The site on this target, an HTH domain-containing protein from Lactobacillus intestinalis, posed a mixed chemical problem. Greasy side chains that needed covering lay among serines, backbone groups and charges that needed polar partners. All structures and binding effects described here were computed rather than observed.

The target sequence: MTSVQLTLNINGVLFPNQRVKLSEFEAKVYKLIPVGKENAVSVAHLAQMLNVSTRLIVSTINKLRRKSYDIGSGRDVGCYRFKDPQEYLEYMNRVAKENREREKVYQAMKRTPMAQKVTIVTNNPKENKHEEISN

The starting design, a 70-residue minibinder: SLSRLTRRVLRGMTTDDPQEYVEYLRAKAAALAEAGSEESREAAAELRDIARDIQRLGPEEAREYIRDIQ

Predicted starting complex, target first:
Amino acid sequence: MTSVQLTLNINGVLFPNQRVKLSEFEAKVYKLIPVGKENAVSVAHLAQMLNVSTRLIVSTINKLRRKSYDIGSGRDVGCYRFKDPQEYLEYMNRVAKENREREKVYQAMKRTPMAQKVTIVTNNPKENKHEEISN
Amino acid sequence: SLSRLTRRVLRGMTTDDPQEYVEYLRAKAAALAEAGSEESREAAAELRDIARDIQRLGPEEAREYIRDIQ
């Protein structure tokens, strides 16, 4: 089946050459991230090469991903740029699975004993208090 | 993650000038290093790393980074 269309940025209608500009530091990090999963480099190695903390490297990779740059990673793999659609799909499938598992935990936490205490309070038909849980 | 003492130092100053913040962080790190406790030495090291990170960034990205860590 040749119409799988994994490269299906075929609709140049979305302006495929318009990319969010990178800061100087973002560009340095991006250029050091190699193409291909087999060539992946660790966050620690990137931090050493640029003489910065791993914290800054992680933050920068997050920014690159938010700007829609092709960056894959994984536990014990390091960081790489996708060499082909298969690497992209492998990464995205893993992220999707992690998101589903995270959702399952969230739903289970709604049924804990402590959740029952909150539910009892919020089922008061008058003047319910909304409590936002944040960390 | 950053220690509690480090976070308190980071929130102790607000400025739009990254170089002024770097100087502040380095002064606090030096004072903490002299205090001699393990907690103070850990915070001093963390603050020195953050100051170094800020110096590797351009001014606008440095300001963003400072906001993010406070």
């Amino acid at each position: 089946m040749t119409s799988v269309q994994l490269t299906l940025n075929i609709n140049g209608v979305l302006f495929p050459n318009q990319r969010v500009k990178l800061s100087e530091f973002e560009a340095k990090v991006y250029k050091l991230i190699p193409v291909g999963k087999e060539n992946a480099v660790s966050v620690a190695h990137l931090a050493q090469m640029l003489n910065v903390s791993t914290r800054l490297i992680v933050s920068t990779i997050n920014k690159l991903r938010r700007k829609s740059y092709d960056i894959g990673s994984g536990r014990d793999v390091g960081c790489y740029r996708f060499k082909d659609p298969q690497e992209y799909l492998e990464y995205m499938n893993r992220v999707a699975k992690e998101n589903r598992e995270r959702e399952k935990v969230y739903q289970a936490m709604k049924r804990t004993p402590m959740a029952q205490k909150v539910t009892i309070v919020t089922n008061n038909p008058k003047e319910n208090k909304h409590e936002e849980i944040s960390n | 993650s950053l220690s509690r003492l480090t976070r308190r130092v980071l929130r102790g100053m607000t400025t739009d000038d990254p170089q002024e913040y770097v100087e502040y962080l380095r002064a606090k790190a030096a004072a903490l290093a002299e205090a001699g406790s393990e907690e103070s030495r850990e915070a001093a090291a963390e603050l020195r790393d953050i100051a170094r990170d800020i110096q590797r960034l351009g001014p606008e990205e440095a300001r963003e980074y400072i906001r993010d860590i406070q």

In the starting model, the binder's third helix set R52, D53 and R56 against the target's N51–S53 loop. Binder L57 rested on target F25 and L56, and binder L2 on target R55. From the binder's fourth helix, E61 hydrogen-bonded to target S23, E64 paired with target K63, and Y65 lay against target L56. Each candidate was built from the current lead, initially this design, and compared with it.

I'd call L57F/E61M a clear loser for predicted binding. The binder's loop leucine had covered target F25 and L56, and its glutamate had bonded to target S23, but this candidate could not be placed reliably. Phenylalanine may have been too bulky, and methionine is a poor partner for a hydroxyl; either could have been responsible.

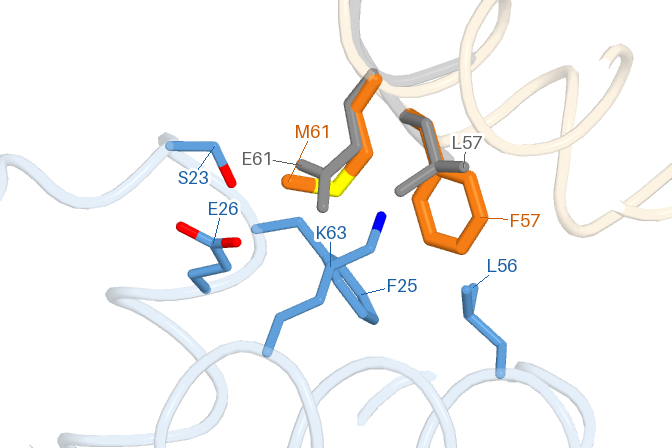
L57F/E61M on the earlier pose near target S23, F25 and L56, with old side chains gray, new ones orange and target residues blue. The close-ups each come from a single predicted structure, whose polar contacts are dashed; the discussion ignores those that don't recur across predictions.

Introducing D53Q into the binder sharply decreased its predicted affinity. The aspartate had hydrogen-bonded to both the backbone and hydroxyl of target S53 while touching target L56. Glutamine, longer and uncharged, left no dependable model of the complex, suggesting that this spot called for a short carboxylate.

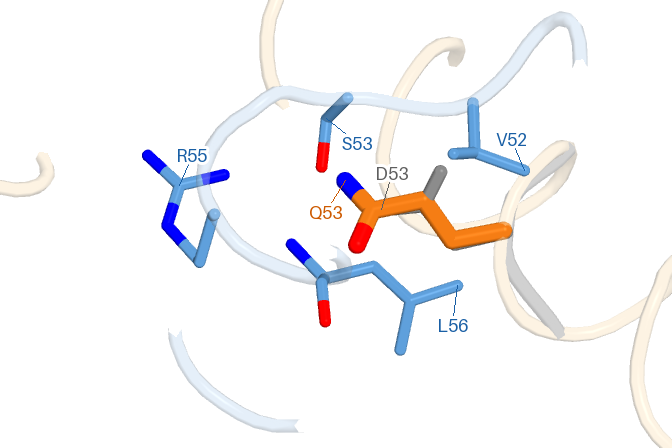
D53Q on the earlier pose, beside target V52, S53, R55 and L56.

For R52A/E61S, the computed call was worse. Alanine gave up the arginine's bond to the backbone of target N51 and its contact with N51 and V52, while serine only grazed target S23. Binder R56 also left target V52, and binder E64 came near the like-charged target E26. Both shortened side chains probably lacked reach, though their effects could not be separated.

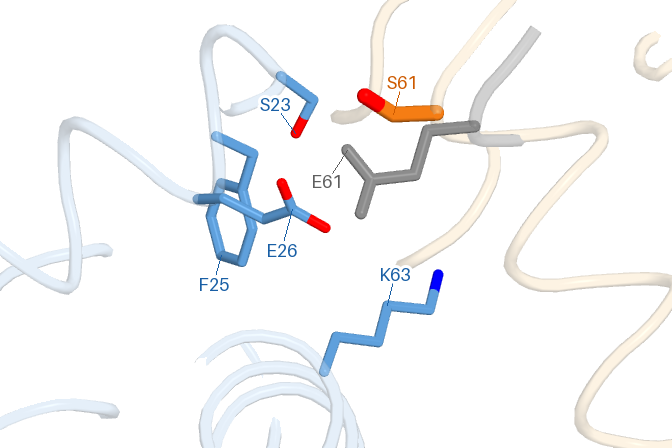
E61S near target S23, F25, E26 and K63.

I'd call R56N a winner for predicted binding. At the end of the binder's third helix, arginine had simply leaned on target V52. Asparagine kept that contact and added a hydrogen bond to the backbone of target N51, while binder D49 settled against target S53. A compact amide plausibly suited the exposed edge of this loop better than a long, flexible side chain. This candidate became the current lead.

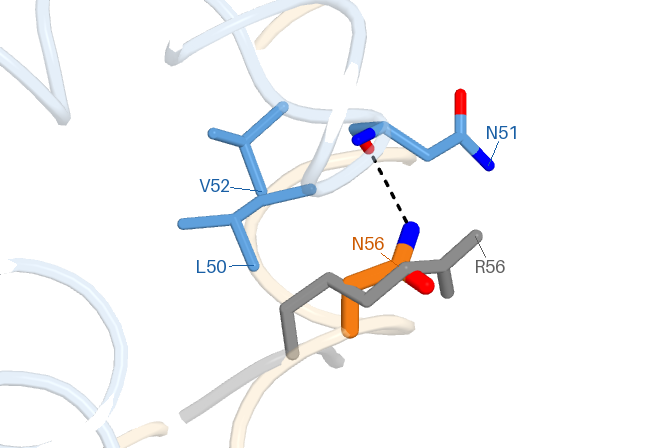
R56N beside target L50, N51 and V52.

Introducing L5R/R52A greatly decreased predicted affinity. In the current lead, binder L5 in the first helix had no lasting contact with the target, and binder R52 lay against target N51. The candidate yielded no trustworthy pose, and the pairing obscured which substitution mattered.

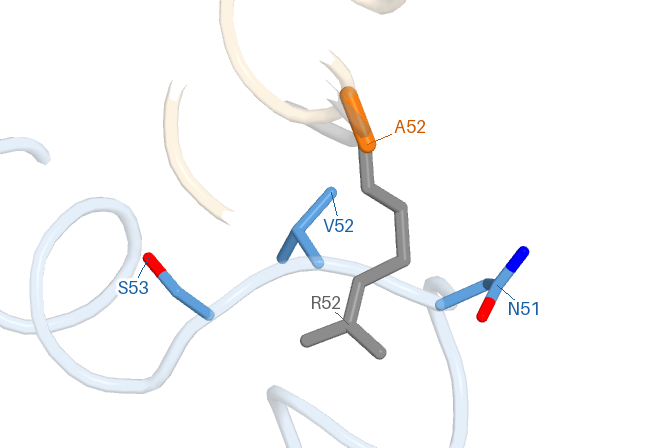
R52A near target N51, V52 and S53.

For R52A alone, the computed call was much worse. Again the binder could not be positioned with confidence, so the previous loss did not require L5R. The arginine's modest contact with target N51 hardly explained so large an effect; it may also have steadied its own helix, which is rich in acidic residues.

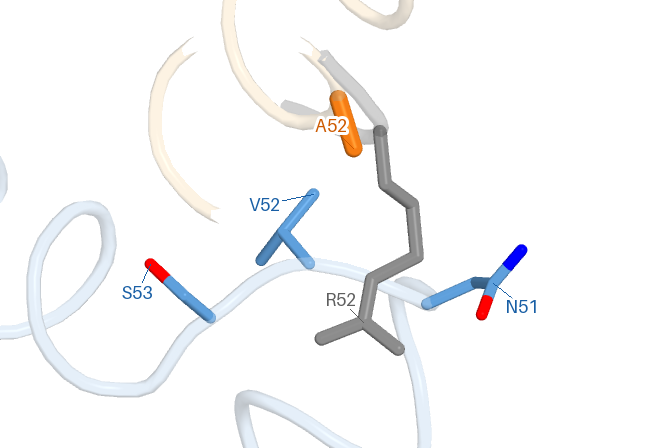
R52A with target N51, V52 and S53 drawn alongside.

I'd call D49E a loser for predicted binding. This third-helix residue stayed against target S53, and the longer glutamate even formed a salt bridge with target R55. The contacts therefore did not explain the decline. An exposed salt bridge can cost as much in lost hydration and flexibility as it returns, so spotting one in a model is no guarantee of improvement.

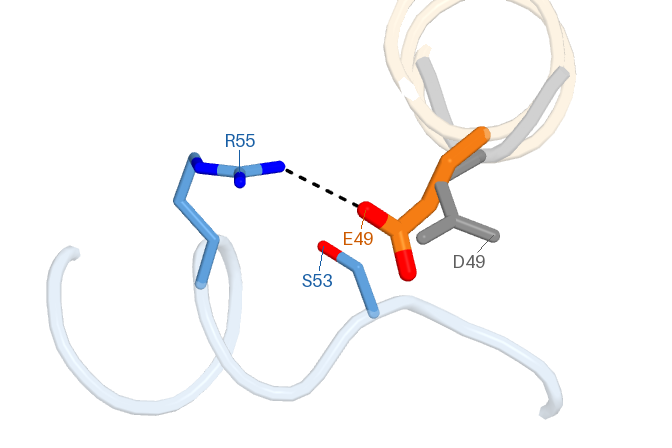
D49E beside target S53 and R55.

Introducing M13K/E34A left predicted affinity essentially unchanged. Neither the binder's loop position 13 nor its second-helix position 34 engaged the target steadily, before or after. The shift in charge apparently fell too far from the site to matter, and the pair was not carried forward.

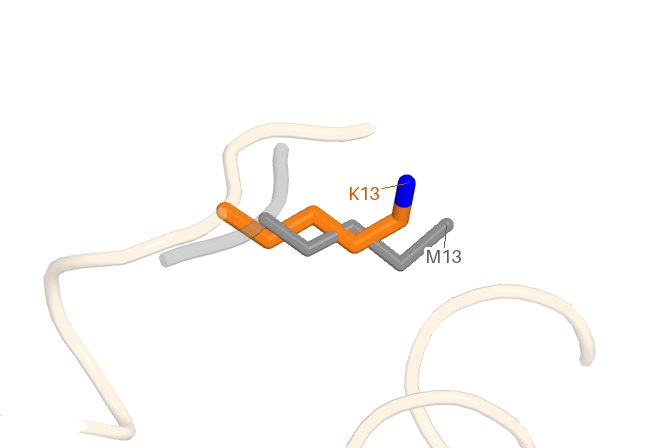
M13K, with no target residue close enough to draw.

For R41S, the computed call was no real difference. Although this position belonged to the binder's third helix, neither arginine nor serine held any contact with the target, which probably explained the tolerance. The current lead kept its arginine.

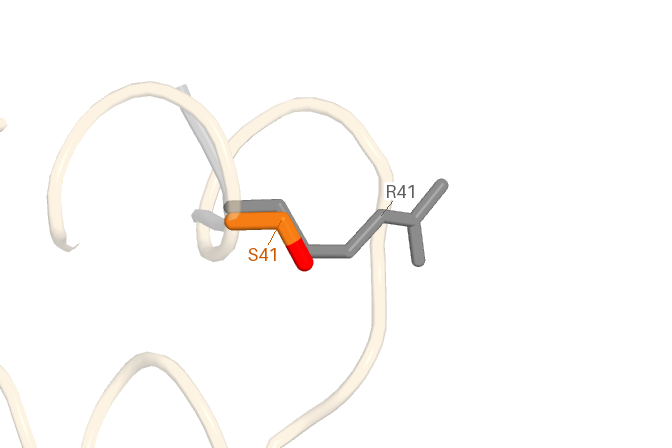
R41S, with no target residue within drawing range.

I'd call R52F/D53F a heavy loser for predicted binding. Aromatic rings replaced the arginine beside target N51 and the aspartate bonded to target S53, and no reliable arrangement emerged. A phenylalanine side chain could not reproduce those hydrogen bonds, a likely problem, although either ring might also have crowded the loop.

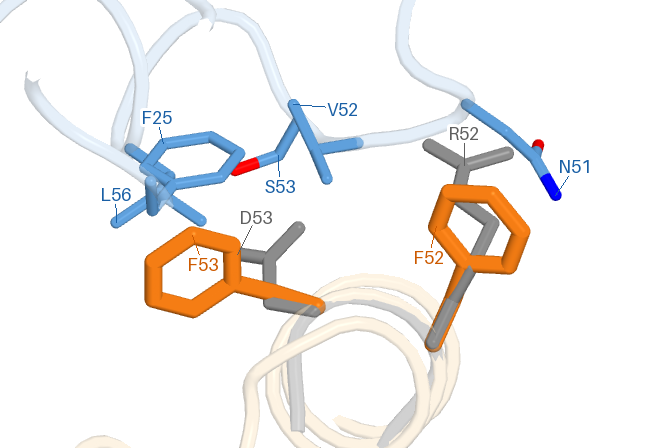
R52F/D53F on the earlier pose, near target F25, N51, V52, S53 and L56.

Introducing E46K strongly decreased predicted affinity. The third-helix glutamate had only brushed target R55, and lysine made no lasting contact. Binder R52 regained its bond to the backbone of target N51, but binder L2 left target R55 and binder D49 left target S53. Reversing the charge near an arginine may have pushed this flank away, since charges act beyond touching distance.

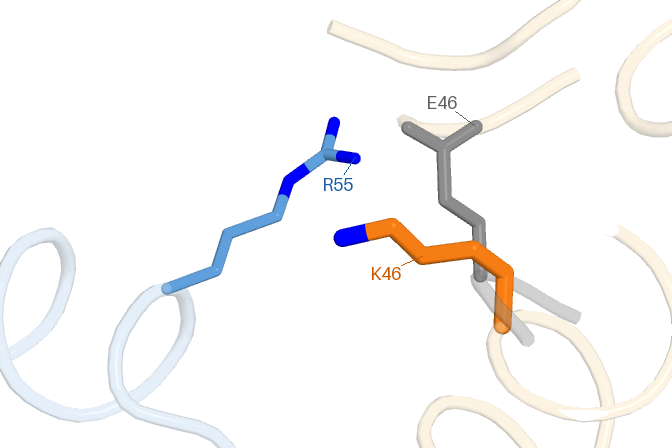
E46K near target R55.

For E61A, the computed call was much worse. In the current lead, the glutamate had touched target S23 and F25, hydrogen-bonding to the S23 hydroxyl and the F25 backbone. Alanine lost all of this. Backbone NH groups near the start of a helix often lack partners, so a carboxylate likely served as a cap there, a role that the earlier serine and methionine would also have filled poorly.

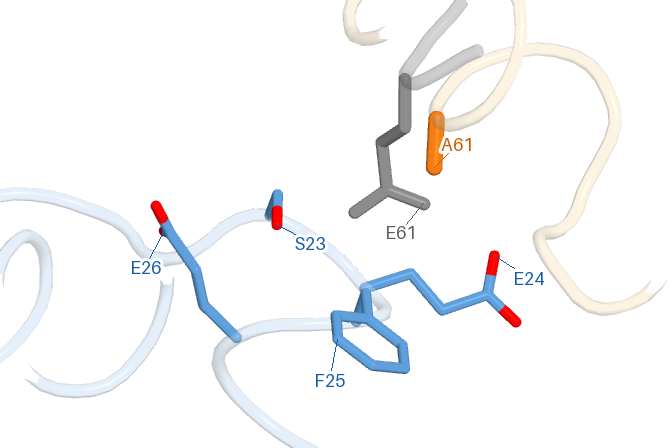
E61A beside target S23, E24, F25 and E26.

I'd call R52Y/D53V a loser by a wide margin for predicted binding. With tyrosine replacing the arginine at target N51 and valine replacing the aspartate at target S53, the binder found no convincing placement. Valine is about the size of aspartate but offers no side-chain hydrogen bonds. That fitted a need for polarity at binder position 53, though tyrosine may have contributed.

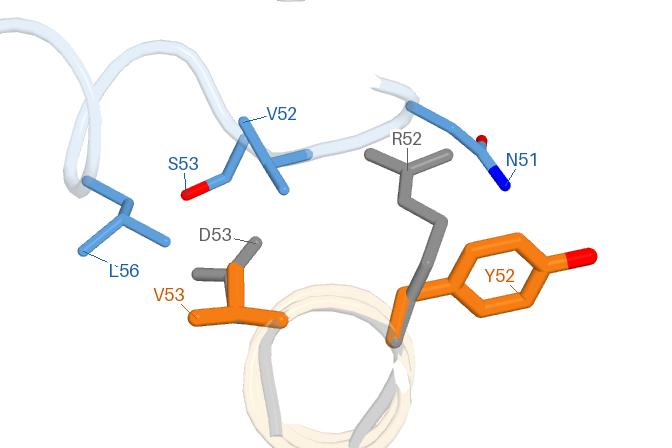
R52Y/D53V on the earlier pose, near target N51, V52, S53 and L56.

Introducing A35E/E61D increased predicted affinity. Binder position 35, in the second helix, stayed clear of the target. D61 preserved the bonds to target S23 and the F25 backbone and still touched F25, despite approaching the like-charged target E24. Binder D53 gained contact with target V52, while binder D49 and R52 let go of target S53 and N51, respectively. The shorter carboxylate may have seated the binder more snugly, but neither substitution was tested alone. Both entered the current lead.

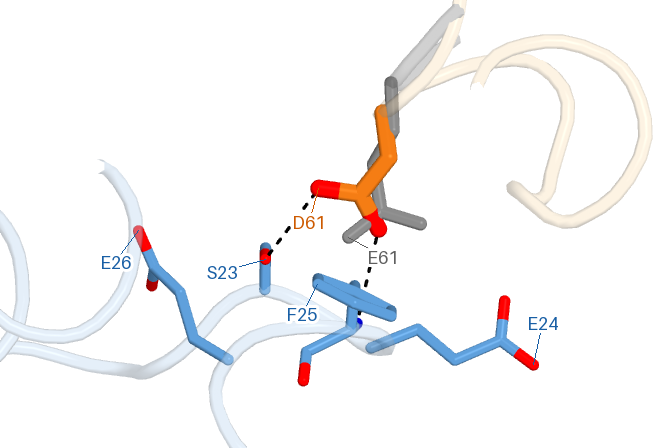
E61D beside target S23, E24, F25 and E26.

For D68E, the computed call was about the same. Either acid, projecting from the binder's fourth helix, formed a salt bridge with target K63. The flexible lysine presumably accommodated both lengths, and the current lead kept aspartate.

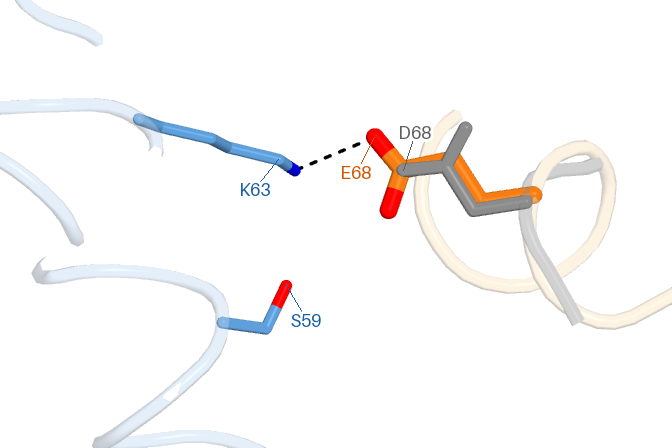
D68E near target S59 and K63.

I'd call D53L/L57D a severe loser for predicted binding. Binder D53 had bonded to target S53 between target V52 and L56, while binder L57 had covered target F25 and L56. Exchanging them left no credible pose. The swap probably mismatched both spots, offering grease to a hydroxyl and charge to a hydrophobic patch, though their shares were unknown.

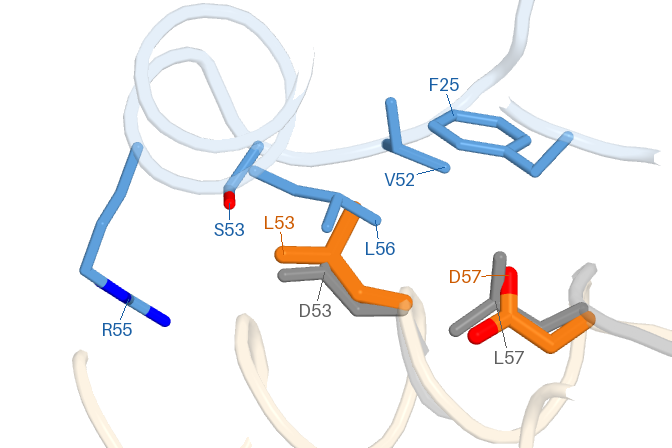
D53L/L57D on the earlier pose, near target F25, V52, S53, R55 and L56.

The best design overall carried A35E/R56N/E61D. It had a confidently modelled interface and was predicted to bind far better than the starting design.

Its sequence: SLSRLTRRVLRGMTTDDPQEYVEYLRAKAAALAEEGSEESREAAAELRDIARDIQNLGPEDAREYIRDIQ

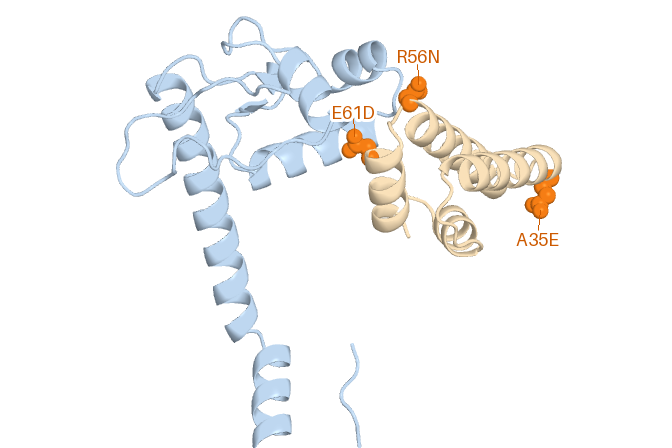
The final complex, with the target pale blue, the binder pale orange and the side chains changed from the start as orange spheres.

For this target, the predictions favored small polar side chains on the binder placed against exposed backbone: aspartate at 53 for target S53, asparagine at 56 for target N51, and a carboxylate at 61, aspartate in the best design, for target S23 and F25. Around these, binder L57 and Y65 covered the target's F25/L56 patch, binder L2 rested on target R55, and binder E64 and either acid at 68 met target K63. Of those supporting residues, L2, E64 and Y65 were never varied, and L57 never alone.

The predictions also favored keeping binder E46, D49 and R52, although none held a steady contact in the final model. They argued against a positive charge at 46, lengthening the acid at 49, trimming 52 to alanine, replacing D53, or removing the carboxylate at 61. The substitutions tried at binder positions 13, 34 and 41, away from the interface, made little predicted difference.